Biochemist: The target is a cAMP-binding protein from Eubacteriaceae, possibly just one domain of it.
Target sequence: MVIREKHNACEECGFCTSSIPLLDGIPQEERREMLKSSPHLDMSEGDFLFYEGENVNTIWIIRKGTVKLTRSDIDGREQIVGIFSDSEAIWEGIFLKESVYPYSAVCMTDVSVCAVSMENFSRVLSDPRTARSIITLLSQKLHDANTRNILLATKSPAAKIAGLLVYHKERSRETHIALKLQDIAASLNLRPETVSRKLREFEKSGLITRAGKGKIDILDFEGLHGVYEAGRNEPSVGGEQNPKD
Starting nanobody, numbered sequentially: QVQLQESGGGLVQAGGSLRLSCAASGRLFSNAIFGWFRQAPGKEREFVAAIDGVTDNKKYVDSVKGRFTISRDNSKNTVYLEMNSLKPEDTAVYYCGASTRRGRNIESVEYYDYWGQGTQVTVSS

The predicted pose of the binder on its target:
């Protein structure tokens, strides 16, 4: 994969006119100029947008593909703290002075991304309407983070897995949930063997089907949601352990 | 299609300073990762510093932190390595590398697709 320097990629692909939630409150002309002056990059699965410990000075807007935010725990196990896809932006900590990334950003697929500097973005923030739009988006992000925290506090592995699949289905218009077994396990702090077993149980029960490697279709959304809701109140009797004992 | 040329090497006394330059041809490098490596006689080429052409973020090997500074000048398509408080163990041929990929292995020689010819730095005691 190569980092592509583009003459006017936004004008050729139309990305600058598409819906990008972070930028929707910005007038079209300013949005176009900001994106036009920003580097565009094409990256391969496994490449890093940034590493844990690097200075935060860039807003990463995903044009196409999927990126995960990860770090290793003390035992070297991967923990996924967020997943981002088309038209979403990684703007972790840009409003915090002198911050560093607490996670690395790794491409889960081939990714096209626009790298907007904080300097370029700051010029549009002087408009109160743009600032208000950003505050609204931050409130939505906080709500999503709280929803994810409730999911991760669930003790039942079956409920965790069901909840994660429901969470992703609700945020996607696609027919398939494109999550690999290892990424599901890393998102939920579960062993891959536990995830694999529960997915097989869900498949035998008619709740899901697997559509090739890393793709999951929900066949019975209400049933799967019911597994999540029932497990939220379930005590940890005979349940599987966290991978670390 | 892409050439890198190092310059600025030479002989200097311990405690002295040098500024290495790496001139890059082609504007395709504005988004590249640039790395400085060095190779002492009988040793393998080792990582010194890197700069991210997109974010301007920098990485250094521990032994040069606080003494060396990597930077770039986009108007001249040039990457610099300012070397201060030089020590005899800094003596090596210094190489500039460039990669259009982004990845975790920026400290590895294999990460870089383009290389300069190298410039000799000799630090006498």
């Amino acid at each position: 994969m190569v980092i592509r320097e583009k003459h006017n990629a936004c004008e050729e692909c139309g990305f600058c006119t598409s819906s990008i939630p972070l930028l929707d409150g910005i007038p079209q002309e300013e949005r176009r100029e900001m994106l036009k002056s920003s580097p565009h990059l094409d990256m391969s699965e496994g490449d890093f947008l940034f590493y844990e410990g690097e200075n935060v000075n860039t807003i990463w807007i995903i044009r196409k593909g999927t990126v995960k935010l990860t770090r290793s725990d003390i035992d070297g196990r991967e923990q996924i703290v967020g997943i981002f896809s088309d038209s979403e932006a990684i703007w972790e900590g840009i409003f915090l002075k002198e911050s560093v990334y607490p996670y690395s950003a790794v491409c889960m697929t081939d990714v096209s991304v626009c790298a907007v500097s904080m300097e370029n973005f700051s010029r549009v923030l002087s408009d109160p309407r743009t600032a208000r739009s950003i505050i609204t988006l931050l409130s939505q992000k906080l709500h999503d983070a709280n929803t994810r925290n409730i999911l991760l506090a669930t003790k039942s592995p079956a409920a965790k897995i069901a909840g994660l699949l429901v969470y992703h289905k609700e945020r996607s218009r696609e027919t398939h949930i494109a999550l690999k077994l290892q990424d599901i396990a890393a998102s939920l702090n579960l062993r891959p063997e536990t995830v694999s077993r529960k997915l097989r149980e869900f498949e035998k029960s008619g709740l899901i089907t697997r559509a090739g490697k890393g793709k999951i279709d929900i066949l019975d959304f209400e049933g799967l949601h019911g597994v999540y809701e029932a497990g939220r109140n379930e005590p940890s009797v005979g349940g599987e352990q966290n991978p670390k004992d | 299609q892409v050439q890198l040329q190092e310059s600025g090497g030479g002989l200097v006394q311990a405690g002295g300073s040098l500024r290495l330059s790496c001139a890059a041809s082609g504007r395709l490098f504005s988004n590249a990762i640039f790395g400085w490596f060095r190779q002492a006689p009988g040793k393998e080429r080792e990582f010194v510093a890197a700069i991210d052409g997109v974010t301007d973020n920098k990485k250094y090997v521990d032994s040069v932190k606080g003494r060396f500074t990597i930077s770039r000048d986009n108007s001249k398509n040039t990457v610099y390595l300012e070397m201060n408080s030089l020590k005899p163990e800094d003596t090596a041929v210094y190489y500039c590398g460039a990669s259009t990929r982004r990845g975790r292995n920026i400290e590895s020689v294999e990460y870089y697709d383009y290389w300069g010819q190298g410039t000799q730095v000799t630090v006498s005691s």
Where is the site?

Structural biologist: On a patch of strands and loops near the target's N-terminus. Every structure and change in binding here is computed, not measured.

Biochemist: Take the binder swaps Phe29Asn in CDR1 and Glu110Asp in CDR3. Neither original residue holds a steady target contact. Would this design improve on the start?

Structural biologist: Yes, a predicted improvement, making it the incumbent. Asn29 brushes target Arg4, while Asp110 makes no lasting contact. Binder Arg102 gains a backbone-to-backbone hydrogen bond with target Phe48, and binder Asn31 stops resting against target Ile3. Neither swap can take the credit alone.

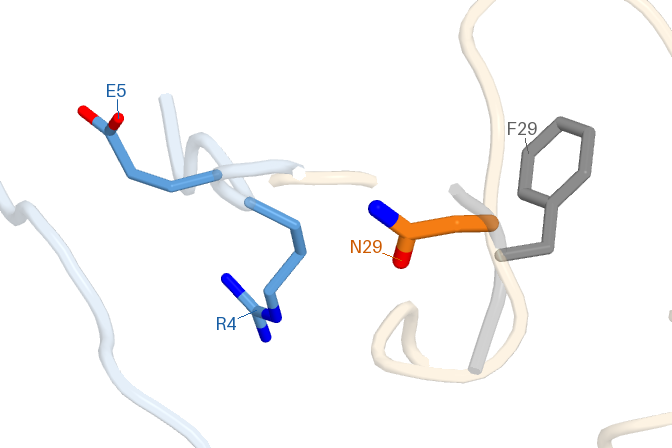
Phe29Asn, with the old side chain gray, the new one orange, and target Arg4 and Glu5 blue. These views use one predicted model apiece and draw its polar contacts as dashes; the discussion ignores those that don't recur across predictions.

Biochemist: Binder Arg104, in CDR3, lies against target Phe48 and Tyr51, with a backbone hydrogen bond to the latter. What would you expect from Arg104Pro?

Structural biologist: Expect stronger binding, probably, so it carries forward. Proline loses the hydrogen bond but keeps both aromatic contacts. Its ring may suit those side chains while stiffening the loop.

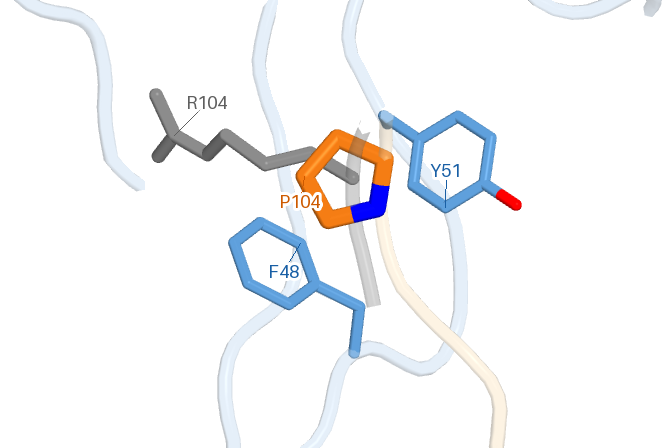
Arg104Pro with target Phe48 and Tyr51.

Biochemist: Binder Asn31, in CDR1, now grazes target Arg4, Pro39 and Leu41. Assume Asn31Ile. Is binding predicted to drop?

Structural biologist: No, it's predicted to rise, and we keep the swap. Ile31 only skims target Ile3, but the pose shifts. Binder Arg102 trades its Met43 contact and Phe48 backbone bond for a salt bridge with target Glu54 and packing against Trp60. The benefit may therefore be indirect.

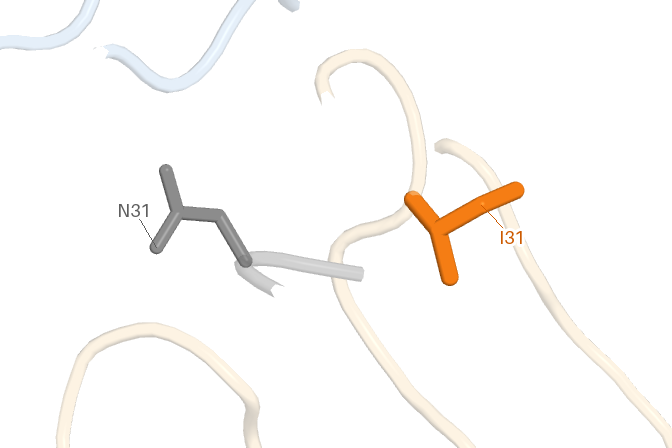
Asn31Ile, with the old binder laid onto the new pose.

Biochemist: Besides Glu54 and Trp60, that CDR3 arginine touches target Met1 and hydrogen-bonds to the Leu49 backbone. Would Arg102Tyr improve on the incumbent?

Structural biologist: No, a large predicted setback, with no reliable placement of the binder. Tyrosine cannot form the salt bridge, and probably lacks the flexible reach to satisfy these partners together.

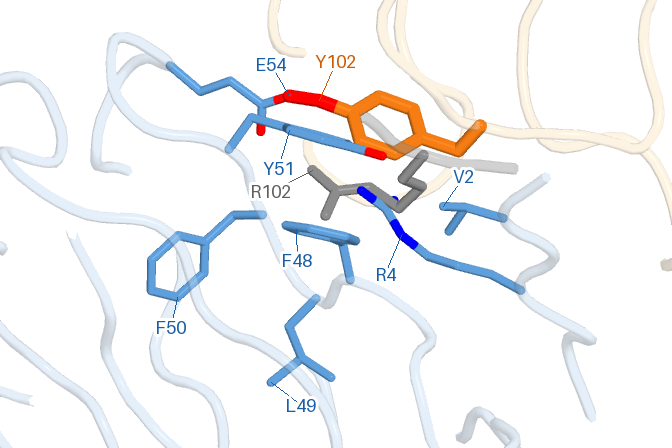
Arg102Tyr among target residues including Phe48, Leu49, Tyr51 and Glu54.

Biochemist: Binder Thr100, in CDR3, just reaches target Met1. What would you expect from Thr100Leu?

Structural biologist: Expect roughly unchanged binding, so the incumbent stays. Leucine touches Met1 just as faintly, its extra hydrophobic surface apparently going unused.

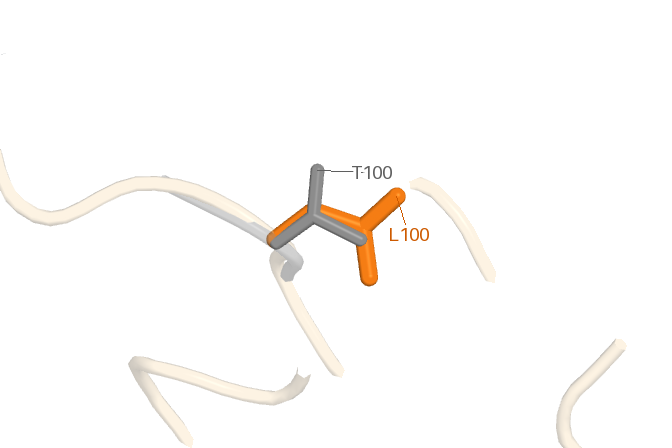
Thr100Leu in the binder's CDR3.

Biochemist: Assume Thr100Val instead, replacing the same threonine at the edge of Met1. Is binding predicted to drop?

Structural biologist: Yes, predicted to drop. Valine keeps that faint touch, so the contacts don't explain why it fares worse than threonine or leucine.

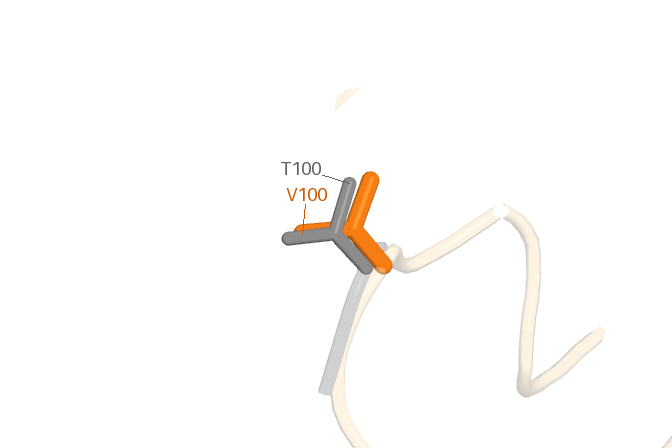
Thr100Val in the binder's CDR3.

Biochemist: In the incumbent, Asn29 shares a backbone-to-backbone hydrogen bond with target Ile3, and Arg102 engages Met1, Leu49, Glu54 and Trp60. Would Asn29Gly with Arg102Leu be an improvement?

Structural biologist: No, a severe predicted setback, and the docking becomes uncertain. Glycine could loosen CDR1, and leucine offers neither charge nor side-chain hydrogen bonds. The tyrosine result makes me suspect the arginine's loss, but this design can't separate the swaps.

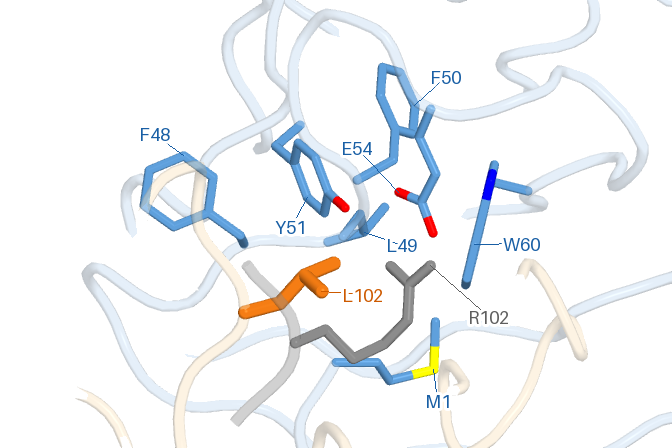
Arg102Leu among target residues including Met1, Leu49, Glu54 and Trp60.

Biochemist: Binder Asn57, in CDR2, hydrogen-bonds to target Glu54, the target's own Asn57 and the backbone of Asn55, which it also leans against. What would you expect from Asn57Ser?

Structural biologist: Expect weaker binding, likely. Serine retains only the bond to target Asn57. Its short hydroxyl side chain presumably cannot span the partners that the amide reaches.

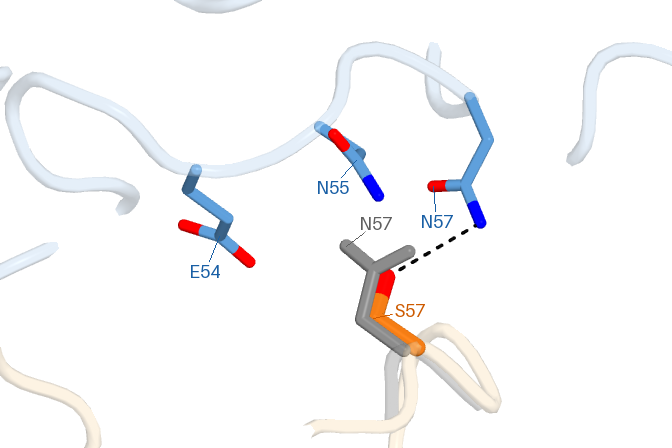
Asn57Ser with target Glu54, Asn55 and Asn57.

Biochemist: Assume Asn29His with Ile31Met, where binder Asn29 has its backbone bond to target Ile3 and Ile31 skims the same residue. Is binding predicted to drop?

Structural biologist: Yes, it's predicted to fall. His29 merely grazes target Ile3 and Glu5, and Met31 brushes Ile3. The missing backbone bond may be the cost, though either swap could be responsible.

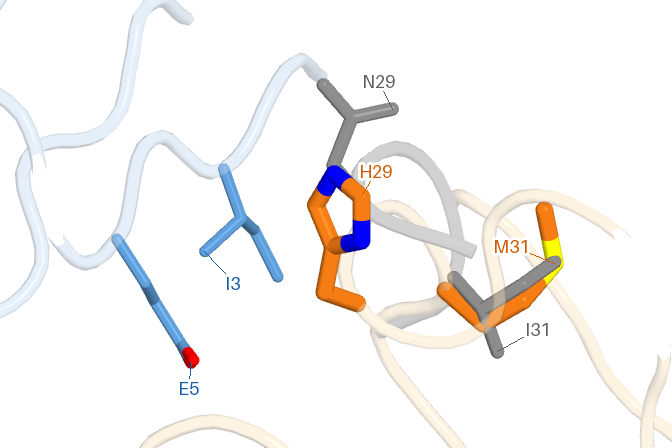
Asn29His and Ile31Met with target Ile3 and Glu5, the old binder laid onto the new pose.

Biochemist: Return to binder Asn57 and its bonds with target Glu54, Asn55 and Asn57. Would Asn57Asp improve on the incumbent?

Structural biologist: No, a major predicted setback. Aspartate still bonds to target Asn57, but puts a negative charge beside Glu54 and lacks the amide's hydrogen-bond donor, both plausible penalties. The pose shifts, gaining contacts with target Leu41, Asp42 and Ala115, while binder Thr55 loses its backbone bond to target Asn57 and Pro104 comes off Phe48.

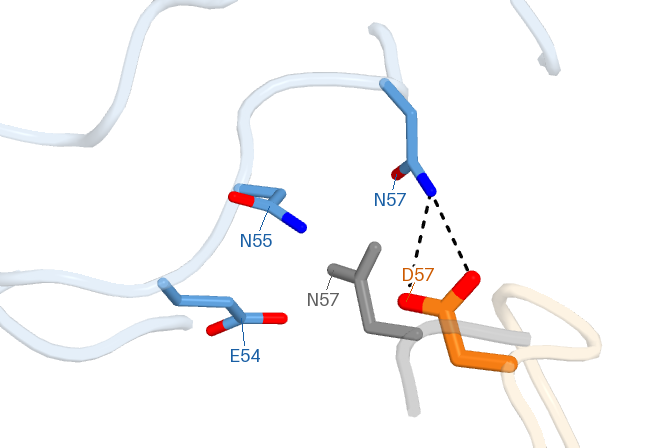
Asn57Asp with target Glu54, Asn55 and Asn57.

Biochemist: What would you expect from Asn29Phe, restoring the starting residue where the binder's backbone now bonds to target Ile3?

Structural biologist: Expect weaker binding. Phenylalanine finds no steady partner and the pose moves. Binder Ile31 settles against Ile3, but Arg102 loses its salt bridge to Glu54. This isolates a benefit of Asn29 in the incumbent, perhaps through the loop shape it allows.

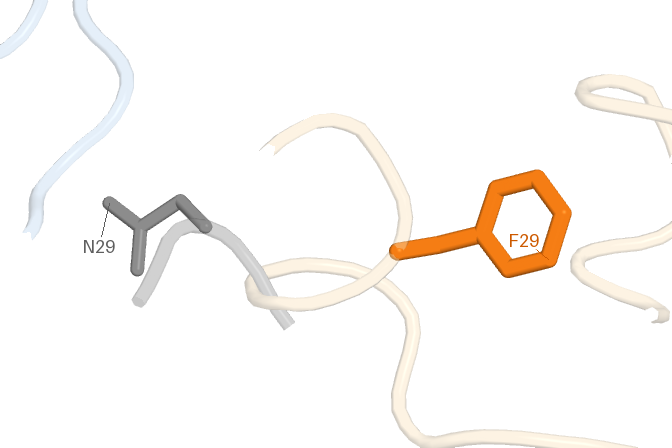
Asn29Phe, with the old binder laid onto the new pose.

Biochemist: Binder Ala32, in CDR1, rests against target Met1. Thr55, in CDR2, contacts target Trp60 and makes a backbone hydrogen bond to target Asn57. Assume Ala32Pro with Thr55Trp. Is binding predicted to drop?

Structural biologist: Yes, predicted to drop sharply, leaving no trustworthy binding arrangement. Proline may distort CDR1, tryptophan may crowd the interface, or both.

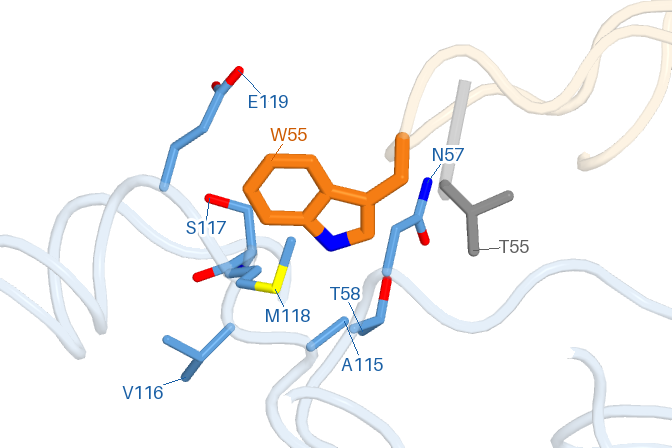
Thr55Trp laid onto the earlier design's pose, with target residues including Asn57, Thr58 and Ala115.

Biochemist: Binder Gly103, in CDR3, lightly touches target Phe48 and Tyr51. Would Gly103Leu improve on the incumbent?

Structural biologist: No, a large predicted setback, although Leu103 makes a backbone hydrogen bond to Tyr51. The contacts don't account for it. Possibly the loop between Arg102 and Pro104 needs glycine's backbone freedom.

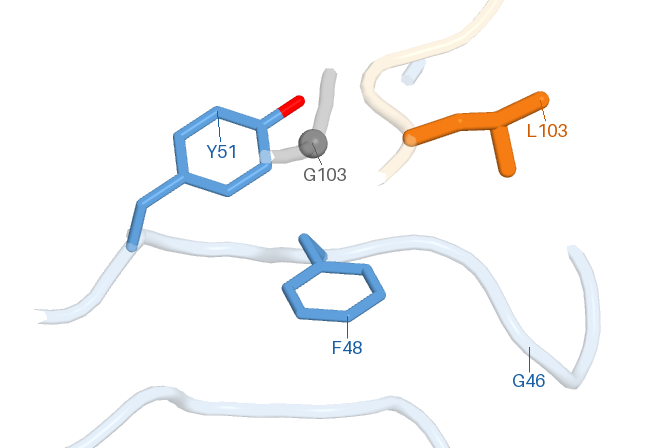
Gly103Leu with target Gly46, Phe48 and Tyr51, the old binder laid onto the new pose.

Biochemist: What would you expect from Thr55Tyr alone, at the binder threonine that meets target Trp60 and Asn57?

Structural biologist: Expect much weaker binding, with no dependable pose. Alongside the tryptophan design, this suggests too little room for a large aromatic side chain.

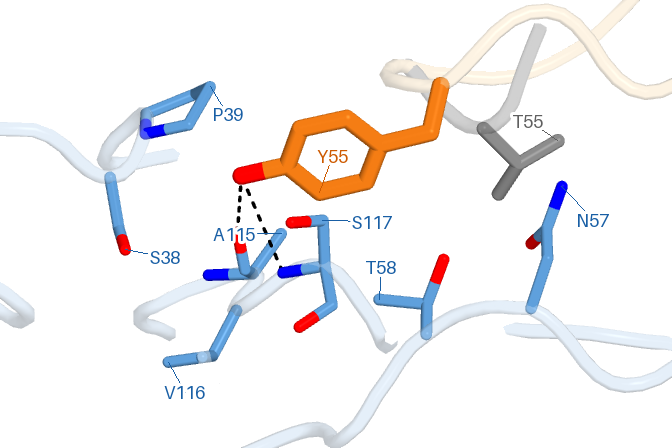
Thr55Tyr among target residues including Pro39, Asn57, Thr58 and Ala115.

Biochemist: Which design is best overall?

Structural biologist: The incumbent, carrying Phe29Asn, Asn31Ile, Arg104Pro and Glu110Asp. Its predicted binding is far better than the start's, though the modelled interface is only moderately certain.
Final sequence: QVQLQESGGGLVQAGGSLRLSCAASGRLNSIAIFGWFRQAPGKEREFVAAIDGVTDNKKYVDSVKGRFTISRDNSKNTVYLEMNSLKPEDTAVYYCGASTRRGPNIESVDYYDYWGQGTQVTVSS

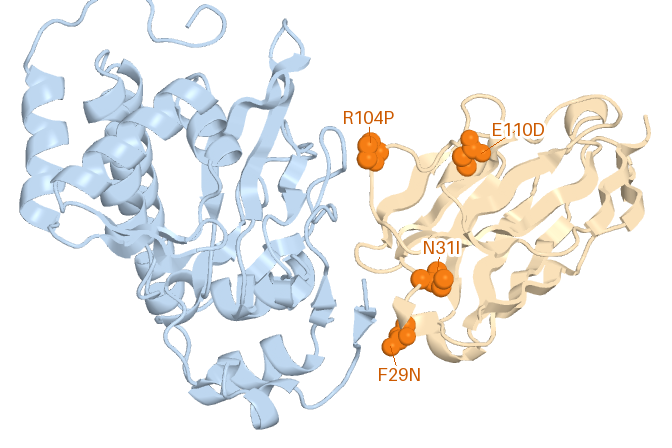
The final complex, with the target pale blue, the binder pale orange and the changed side chains as orange spheres.

Biochemist: So what does this target want from a binder?

Structural biologist: The predictions favor polar partners for target Glu54: a long, positive arginine at binder position 102 and a neutral amide at 57. Around them, they favor compact side chains against hydrophobic target residues: Pro104 at Phe48 and Tyr51, Thr55 at Trp60, and the unvaried Val54 at Leu41 and Trp60. In CDR1, Ala32 meets target Met1, Asn29 bonds through its backbone to Ile3, and Ile31 seems to help indirectly. Asp110's own contribution is unknown.

They argue against replacing binder Arg102 with an uncharged residue, serine or aspartate at 57, aromatics at 29 or 55, leucine in place of Gly103, and valine at 100. Negative charge near target Glu54 looks particularly unwelcome, though binder Asp52 still sits there, an untested possible liability.